# A three-helix minibinder against RNA polymerase subunit sigma-54

The target is a protein from the Bacteroidota/Chlorobiota group annotated as RNA polymerase subunit sigma-54, possibly a single domain of it.

Target sequence: MSRLRLLVFLLVSLLWLQEAPAQPAGRTLGVGGQVGAPAGVTFKLYRPGTSPLPGYRPDALSVLASWDLGDAFHLHAHLVRERPIPDSPLNYYLGPGAVLGIEGDGLGLGVGGLFGVNFFRERFEVFLELAPRLNLLPATRGHLDAGVGLRYYL

The site is a largely hydrophobic surface of beta strands and neighbouring loops, which a 69-residue binder covers with three helices.

Starting binder: DDEVVEDIRELVTIAISVIDKNAGDDDDDEEEGEEIFKKVMVIFRRLAKPVIGEDLANWLFDFFDDLSN

Folding the sequences together gives this model.
């Protein structure tokens, strides 16, 4: 039952909505939350900006501040490009990024990417994300983050 | 087009699986997790090329391969 709840909710919501959504006009910053692995507070800034990667022009900066009970704080940041999914009210986005962990006895560092699918209605964005990364400390190891959430555009 | 949509669908399926596994009580599948991670990176590389540019995508994934040994 719980596995299908997310899928059914997503499918039903998407089937009833047909417009080609885009970010809300004139609003560039979304603030919200995510649940999953991990959970936390998310920000998304739609502003073409400078990038440390030569020639790369991202559409948005995606930030996630995540917490684990009795454990560490992680700050995730990804520079993504966003494109419409053909014949769909959904968009997808992806791009590179990094994860910094702040723990009681040191720092964690990871590098990776973010993939997401979203849907906009008015000021709201509903999203699902998958973020593969390589944790570099203490040893190189792959990890997958994923979550579902909501952002409100100010 | 068709390949892009299928890759998107596959990544969504994997994302739901990761979320579902975290909510469940399955904590013994480390080897399966490594295989899923590799699958995600293959799909990610394929999707990234038309979105972020082929040269940058190839450079980033070669860099990740070097870090992974």
């Amino acid at each position: 039952m719980s596995r299908l709840r997310l899928l059914v909710f997503l499918l039903v919501s998407l089937l009833w909505l047909q417009e080609a959504p885009a970010q809300p006009a004139g609003r560039t910053l979304g603030v919200g939350g995510q649940v999953g692995a991990p959970a936390g507070v998310t920000f998304k800034l739609y502003r073409p900006g400078t990038s440390p990667l030569p020639g790369y022009r991202p559409d948005a900066l995606s930030v996630l501040a995540s917490w684990d009970l009795g454990d560490a704080f992680h700050l995730h940041a990804h520079l993504v490009r966003e494109r419409p999914i053909p014949d769909s009210p959904l968009n997808y986005y992806l791009g590179p990024g990094a994860v910094l962990g702040i723990e009681g006895d040191g720092l964690g560092l990871g590098v990776g990417g973010l993939f997401g699918v979203n849907f906009f209605r008015e000021r709201f964005e509903v999203f699902l994300e998958l973020a593969p990364r390589l944790n570099l400390l203490p040893a190189t190891r792959g990890h997958l983050d994923a979550g579902v959430g909501l952002r409100y555009y100010l | 087009d068709d390949e892009v949509v299928e890759d998107i669908r596959e990544l969504v399926t994997i994302a739901i699986s990761v979320i579902d596994k975290n909510a469940g009580d399955d904590d013994d599948d480390e080897e399966e997790g490594e295989e899923i991670f590799k699958k995600v990176m293959v799909i990610f590389r394929r999707l990234a090329k038309p979105v972020i540019g082929e040269d940058l995508a190839n450079w980033l994934f070669d860099f990740f391969d070097d870090l992974s040994n």

The target's strands present Tyr92, Leu94, Val111, Phe115, Leu128, Leu130, Pro132, Leu134 and Leu144, with Arg81 and Arg83 at one edge. Every substitution below is in the binder and is made on the running best. All structures, and all gains or losses in binding, are computed rather than measured.

## Step 1: Ile19Lys, Asp20Ala, Phe44Leu

In helix 1, Ile19 rests on target Gly36, Ala146 and Gly147, while Asp20 has no lasting contact. Phe44, in helix 2, covers target Leu94, Gly113, Leu114, Phe115 and Pro132. The predicted call is that the three substitutions reduce binding.

Lys19 trades its old partners for target Val148, Ala20 stays free, and Leu44 keeps only Phe115 and Pro132. A charge on a nonpolar patch could be costly, but this step cannot separate the causes.

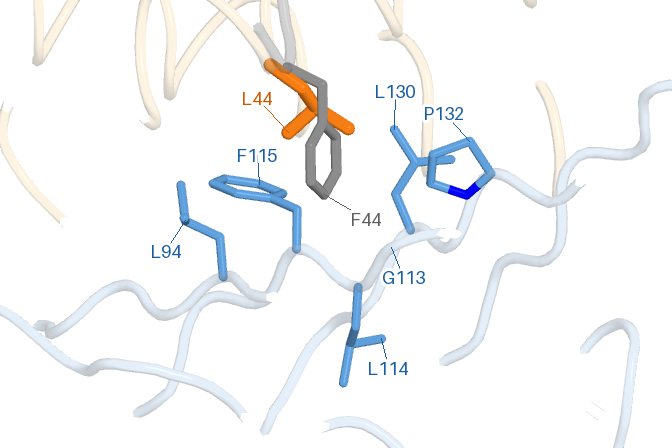
Phe44Leu beside target Leu94, Phe115 and Pro132, with the old side chain gray, the new one orange and target residues blue. The close-ups each come from a single predicted structure, whose polar contacts are dashed; some don't hold up in repeat predictions, and the text doesn't count them.

## Step 2: Phe44Leu

Phe44, whose ring spans the target from Leu94 to Pro132, now changes alone. With leucine, the binder is predicted to grip the target better, and this becomes the running best.

Leu44 again touches Phe115 and Pro132. Binder Ala48 gains target Leu94, while binder Val12 loses target Phe115. The smaller side chain may let helix 2 settle more comfortably. By inference, the loss in step 1 comes from Ile19Lys, Asp20Ala or both.

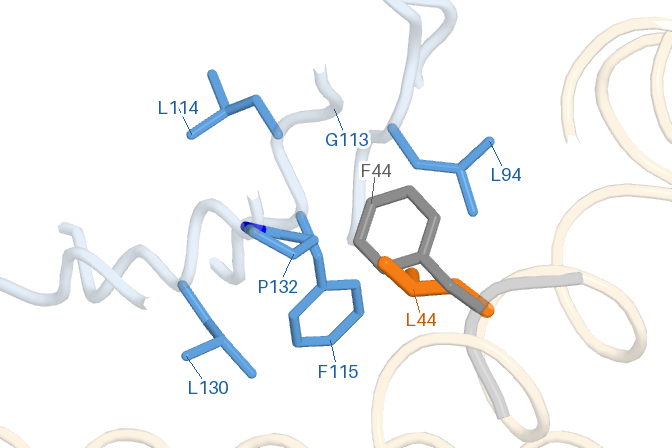
Phe44Leu among target Leu94, Gly113, Phe115 and Pro132.

## Step 3: Asp1Ser, Asp28Gly, Ile52Met

The N-terminal Asp1 touches target Pro86, Asp28 sits in a loop with no steady partner, and Ile52 in helix 2 meets target Tyr56 and Arg81. In the model this mutant looks like an improvement, and all three substitutions carry forward.

Ser1 only grazes Pro86, Gly28 stays free, and Met52 keeps Tyr56 but not Arg81. Binder Ala48 loses target Leu94. These contacts do not explain the gain, though trimming charge from a very acidic binder may help.

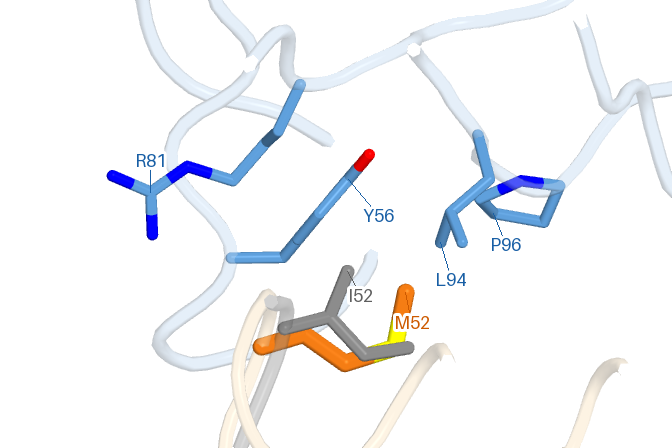
Ile52Met near target Tyr56, Arg81 and Leu94.

## Step 4: Val5Ile, Lys21Arg, Lys39Arg

Val5 in helix 1 leans on target Pro86, and neither lysine has a steady target partner. Predicted affinity stands level with that of the running best, which is retained.

None of the new side chains holds a contact. The Pro86 contact seems dispensable, and the arginines simply preserve positive charge.

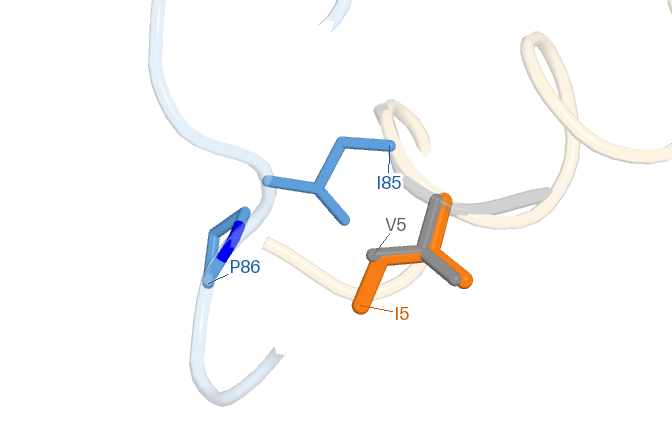
Val5Ile beside target Ile85 and Pro86.

## Step 5: Ile8Trp, Ala15Phe, Leu60Phe

In helix 1, Ile8 fits against target Ile85, Tyr92 and Phe115, and Ala15 against Leu128 and Leu130. Leu60 in helix 3 touches target Pro96. The prediction is sharply reduced binding, and the set is dropped.

The model finds no reliable placement for this binder, so new contacts cannot be read. Three enlargements at the interface plausibly overcrowd it, though any one could be responsible.

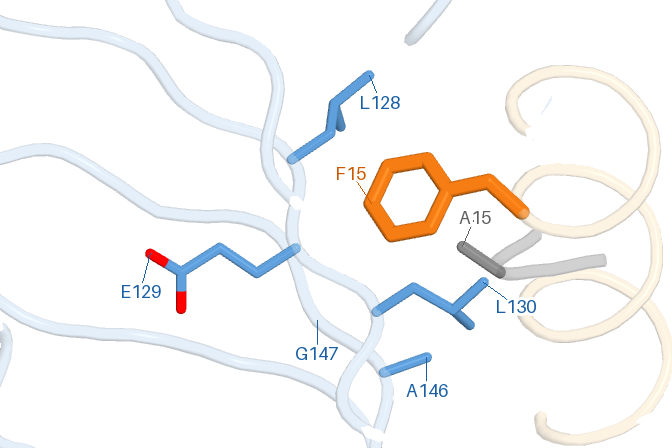
Ala15Phe by target Leu128, Leu130 and Ala146.

## Step 6: Thr13Asp

Thr13 lies in helix 1 without a lasting target contact. With aspartate, the binder is expected to grip about the same, and the running best stands.

Asp13 also finds no partner, which probably explains why its charge is tolerated.

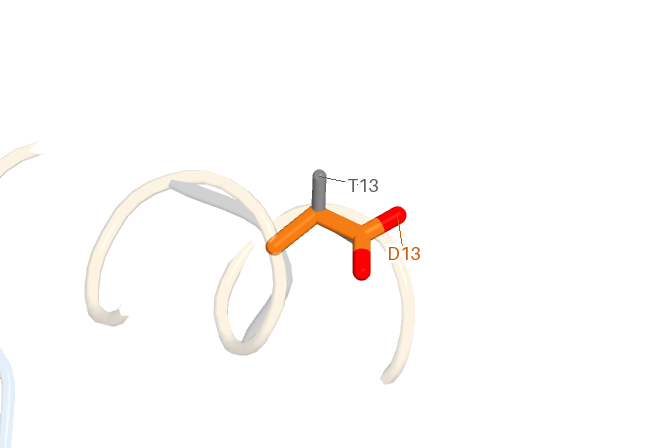
Thr13Asp, with no target residue close enough to be drawn.

## Step 7: Ile19Phe, Leu67Ile, Ser68Asp

Ile19 sits on target Gly36, Ala146 and Gly147. At the end of helix 3, Leu67 brushes target Val111, Leu134, Leu136 and Thr140, and Ser68 touches Leu134. Computationally, this mutant looks like a step backward and is set aside.

Phe19 adds target Val35 and Val148, and both Ile67 and Asp68 lie on Leu134, but binder Leu11 loses target Leu130. The ring may displace helix 1, or the aspartate may be poorly suited to its nonpolar neighbour.

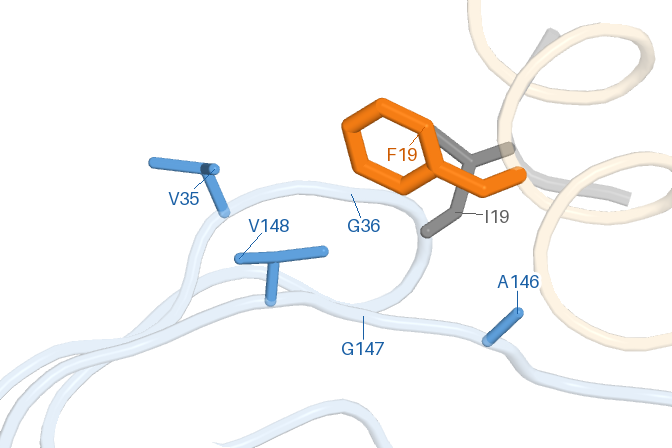
Ile19Phe against target Val35, Gly36, Ala146, Gly147 and Val148.

## Step 8: Gly24Asn, Asp25Gly, Leu56Ala

Gly24 and Asp25, where helix 1 turns into a loop, have no steady target contacts. Leu56 in helix 3 rests on target Tyr56. Modelled affinity rises above that of the running best, so all three substitutions are kept.

Asn24 and Gly25 remain free, and Ala56 only skims target Leu53, Pro54 and Tyr56. Binder Leu44 and Ala48 gain target Leu94, and Val12 regains target Phe115. In exchange, Leu44 leaves Phe115, binder Ile36 loosens from target Leu144, and binder Val51 loses its backbone hydrogen bond to target Arg81. Reduced bulk at position 56 could allow this reseating, or asparagine and glycine could ease the turn.

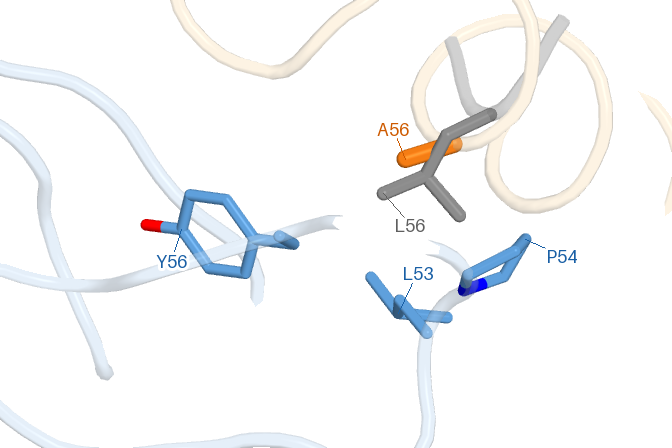
Leu56Ala near target Leu53, Pro54 and Tyr56.

## Step 9: Asp55Ile

Asp55 in helix 3 has no regular target partner. Isoleucine is predicted to do essentially nothing to binding and is not adopted.

Ile55 reaches target Pro54, while binder Val12 loses target Phe115. An extra hydrophobic contact at the rim apparently buys little.

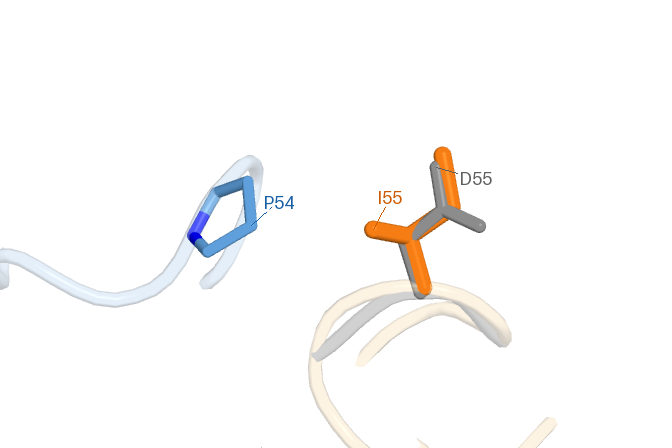
Asp55Ile next to target Pro54.

## Step 10: Val12Thr, Ile19Met, Ile36Leu

Val12 touches target Phe115 and Leu128, Ile19 covers Gly36, Ala146 and Gly147, and Ile36 in helix 2 just reaches Leu144. The modelled grip is about the same, leaving the running best in place.

Thr12 keeps only Leu128, Met19 adds Leu128 and Val148, and Leu36 settles on Leu144. Small gains and losses may cancel. Being flexible and nonpolar, methionine plausibly suits position 19 better than lysine or phenylalanine, although none is tried alone.

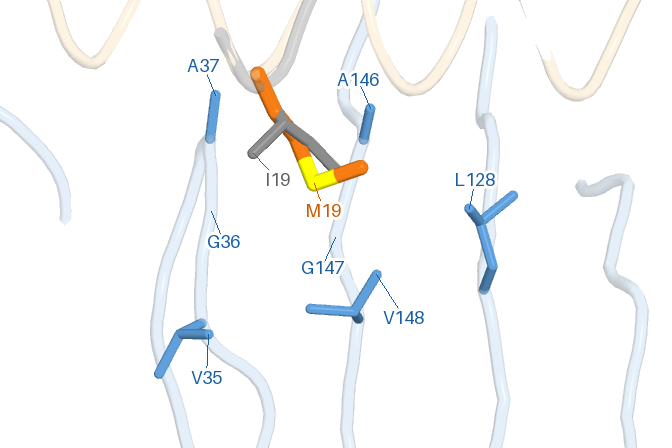
Ile19Met among target Gly36, Leu128, Ala146, Gly147 and Val148.

## Step 11: Phe63Val

Phe63 in helix 3 makes only glancing contact with target Val111. The valine mutant looks like a setback in the prediction and is discarded.

Val63 holds no target contact. Binder Leu44 shifts from target Leu94 to Phe115, Met52 loses Leu94 and Val12 loses Phe115, though Ile36 gains Leu144. Such scattered changes suggest that the ring supports the arrangement of the binder's helices. Valine's low helix propensity may also contribute.

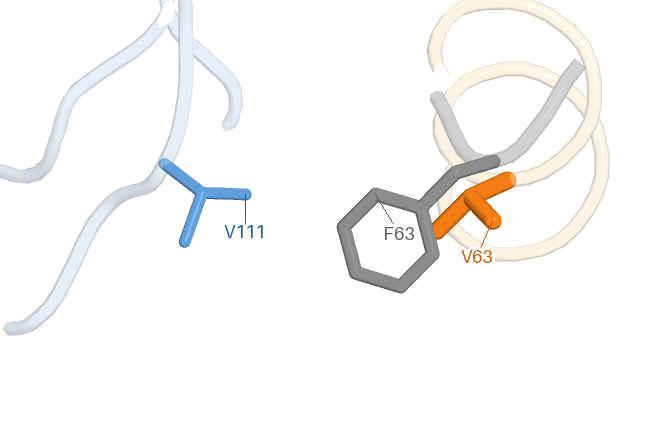
Phe63Val near target Val111.

## Step 12: Ile8Thr, Phe37Trp, Leu67Gln

Ile8 contacts target Ile85, Tyr92 and Phe115, and Leu67 contacts Leu134. Phe37 in helix 2 spreads over target Pro132, Arg133, Leu134, Gly142, His143 and Leu144. Predicted affinity falls far below that of the running best, and nothing is kept.

Thr8 and Trp37 retain the same partners, while Gln67 merely brushes Leu134, Leu136 and Thr140. Binder Leu44 loses target Leu94, and Leu47 loses Tyr92. Polar groups on hydrophobic patches, an oversized ring, or both could account for the drop.

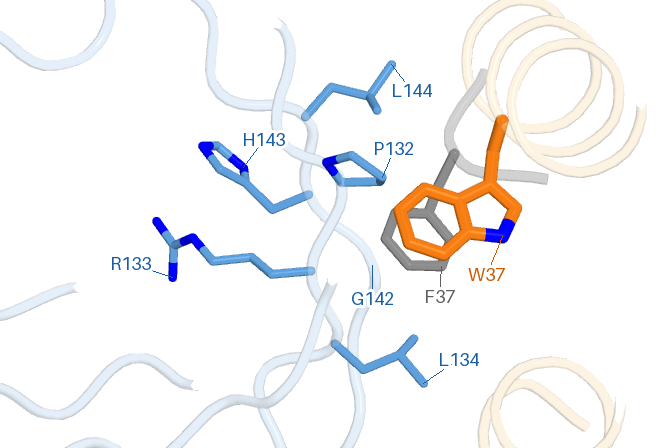
Phe37Trp over target Pro132, Leu134, His143 and Leu144.

## Step 13: Val4Ser, Val51Trp, Phe64Met

Val4 in helix 1 touches target Tyr92. Val51 in helix 2 nestles among target Arg81, Arg83, Tyr92 and Leu94, and Phe64 in helix 3 lies on Val111, Gly112 and Leu134. The computed call is greatly reduced binding, so the running best stays.

Trp51 adds target Tyr93 and a hydrogen bond to Tyr92, but Ser4 lets go of Tyr92 and Met64 of Gly112. Binder Ala48 and Met52 lose target Leu94, and Leu60 loses Pro96. Tryptophan may prop the helices away from the strands, although the other substitutions could share the blame.

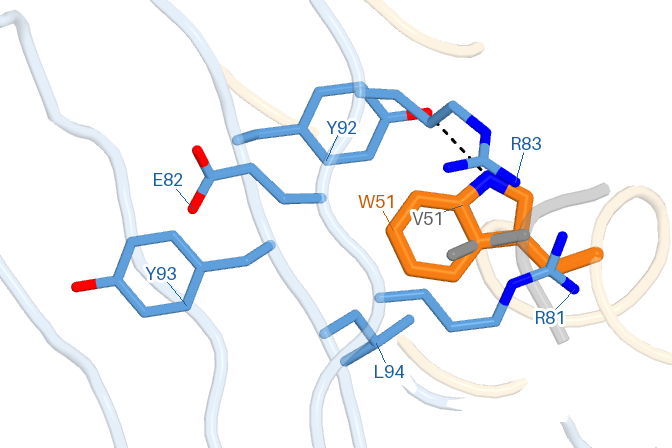
Val51Trp among target Arg81, Arg83, Tyr92 and Leu94.

## Step 14: Phe64Tyr

Phe64 covers target Val111, Gly112 and Leu134. With tyrosine, the binder is predicted to hold on about equally well, and phenylalanine stays.

Tyr64 keeps those contacts and hydrogen-bonds to the Gly112 backbone. That bond may only repay the cost of removing water from the hydroxyl.

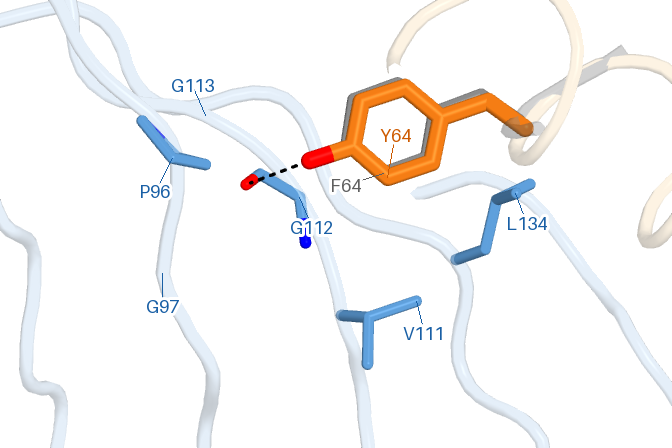
Phe64Tyr by target Val111, Gly112 and Leu134.

## Step 15: Ala48Val, Ala56Pro, Leu67Met

Ala48 in helix 2 touches target Leu94, Ala56 skims Leu53, Pro54 and Tyr56, and Leu67 rests on Leu134. This mutant is modelled as a long step backward and is abandoned.

Val48 keeps Leu94, but binder Leu44 and Met52 lose it. Pro56 has no steady contact, and Met67 moves to target Leu136. Proline could distort helix 3, and valine could crowd Leu94, but neither effect is isolated.

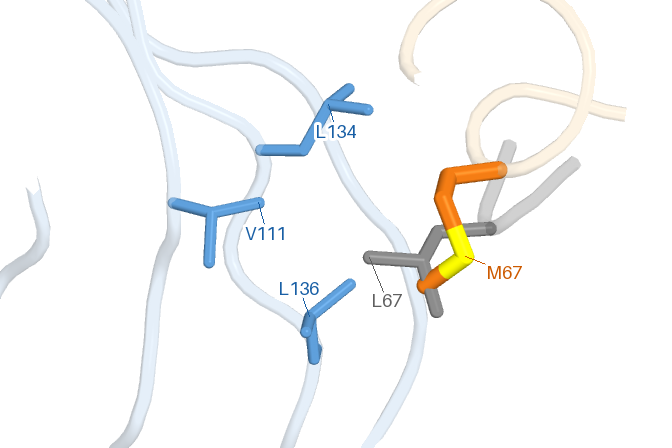
Leu67Met near target Val111, Leu134 and Leu136.

## Step 16: Val51Tyr

Val51 sits between target Arg81, Arg83, Tyr92 and Leu94. Expected affinity with tyrosine stands far below that of the running best, so valine remains.

Tyr51 has the same partners, yet binder Leu47 loses target Tyr92 and Leu94, and Val12 loses Phe115. The ring seems too large for this spot, which also fits the tryptophan result in step 13.

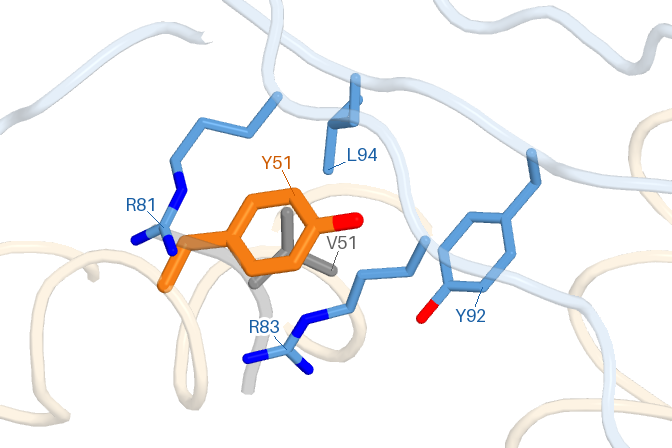
Val51Tyr among target Arg81, Arg83, Tyr92 and Leu94.

## Step 17: Val12Ala, Ala15Ser, Ile36Leu

Val12 meets target Phe115 and Leu128, Ala15 meets Leu128 and Leu130, and Ile36 grazes Leu144. The prediction is no real change in binding, and the set is not taken up.

Ala12 barely reaches its partners, Ser15 keeps only Leu128, and Leu36 again packs against Leu144. This stretch of helix 1 seems to tolerate small side chains, unless Leu36 is compensating.

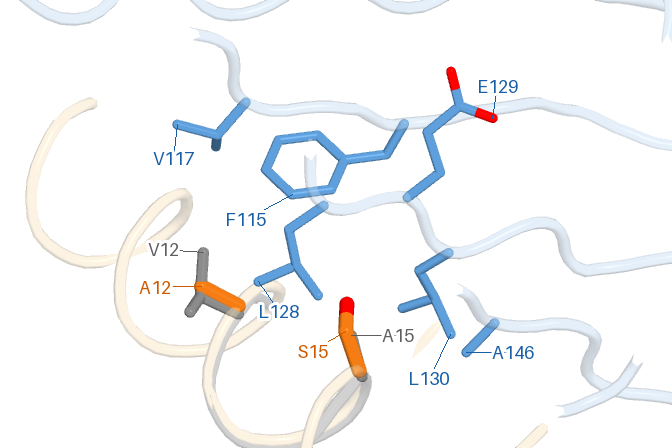
Ala15Ser and Val12Ala facing target Phe115, Leu128 and Leu130.

## Step 18: Leu47Trp

Leu47 in helix 2 lies on target Tyr92, Leu94 and Phe115. With tryptophan, the predicted grip is far worse, and leucine is retained.

Trp47 touches the same residues, but binder Ala48 loses target Leu94 and Val51 loses Arg81 and Arg83. The bulky ring probably lifts the end of helix 2 off the strands.

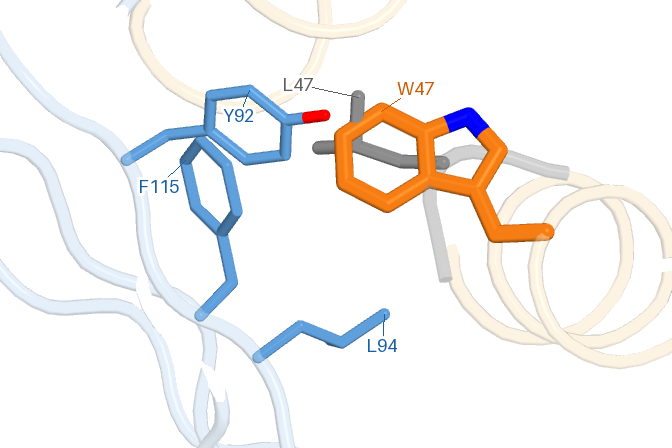
Leu47Trp against target Tyr92, Leu94 and Phe115.

## What this target wants from a binder

The overall best is the design from step 8, carrying Asp1Ser, Gly24Asn, Asp25Gly, Asp28Gly, Phe44Leu, Ile52Met and Leu56Ala. It is predicted to bind far better than the starting design, with a confidently modelled interface.

Final binder: SDEVVEDIRELVTIAISVIDKNANGDDGDEEEGEEIFKKVMVILRRLAKPVMGEDAANWLFDFFDDLSN

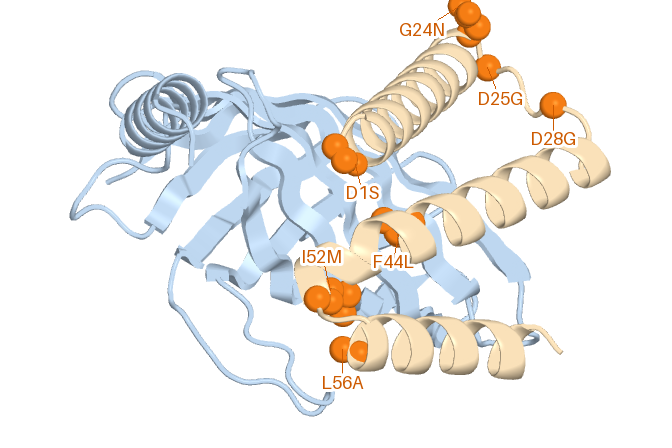
The final complex, with the target pale blue, the binder pale orange and side chains that differ from the start as orange spheres.

The predictions favor modest nonpolar side chains where helix 2 crosses target Tyr92 and Leu94: binder Leu44, Leu47, Ala48 and Val51, with Met52 alongside. Single substitutions give the firmest evidence here, with leucine preferred to phenylalanine at 44 and large penalties for tryptophan at 47 and tyrosine at 51.

Aromatic rings fit elsewhere in the models. Binder Phe37 spans the target patch around Pro132 and Leu144, position 64 takes phenylalanine or tyrosine over target Val111 and Gly112, and Phe63 is worth keeping despite its slight contact.

On evidence from combined substitutions only, the predictions favor keeping binder Ile8 and Leu67, a small residue at 15, and isoleucine or methionine at 19. Positions 12, 13 and 55 appear more forgiving. The main things to avoid are extra bulk over the central strands and, less certainly, polar groups at 8, 19 and 67 or proline at 56. A new contact or hydrogen bond does not by itself improve predicted binding, especially when neighbouring residues lose their hold.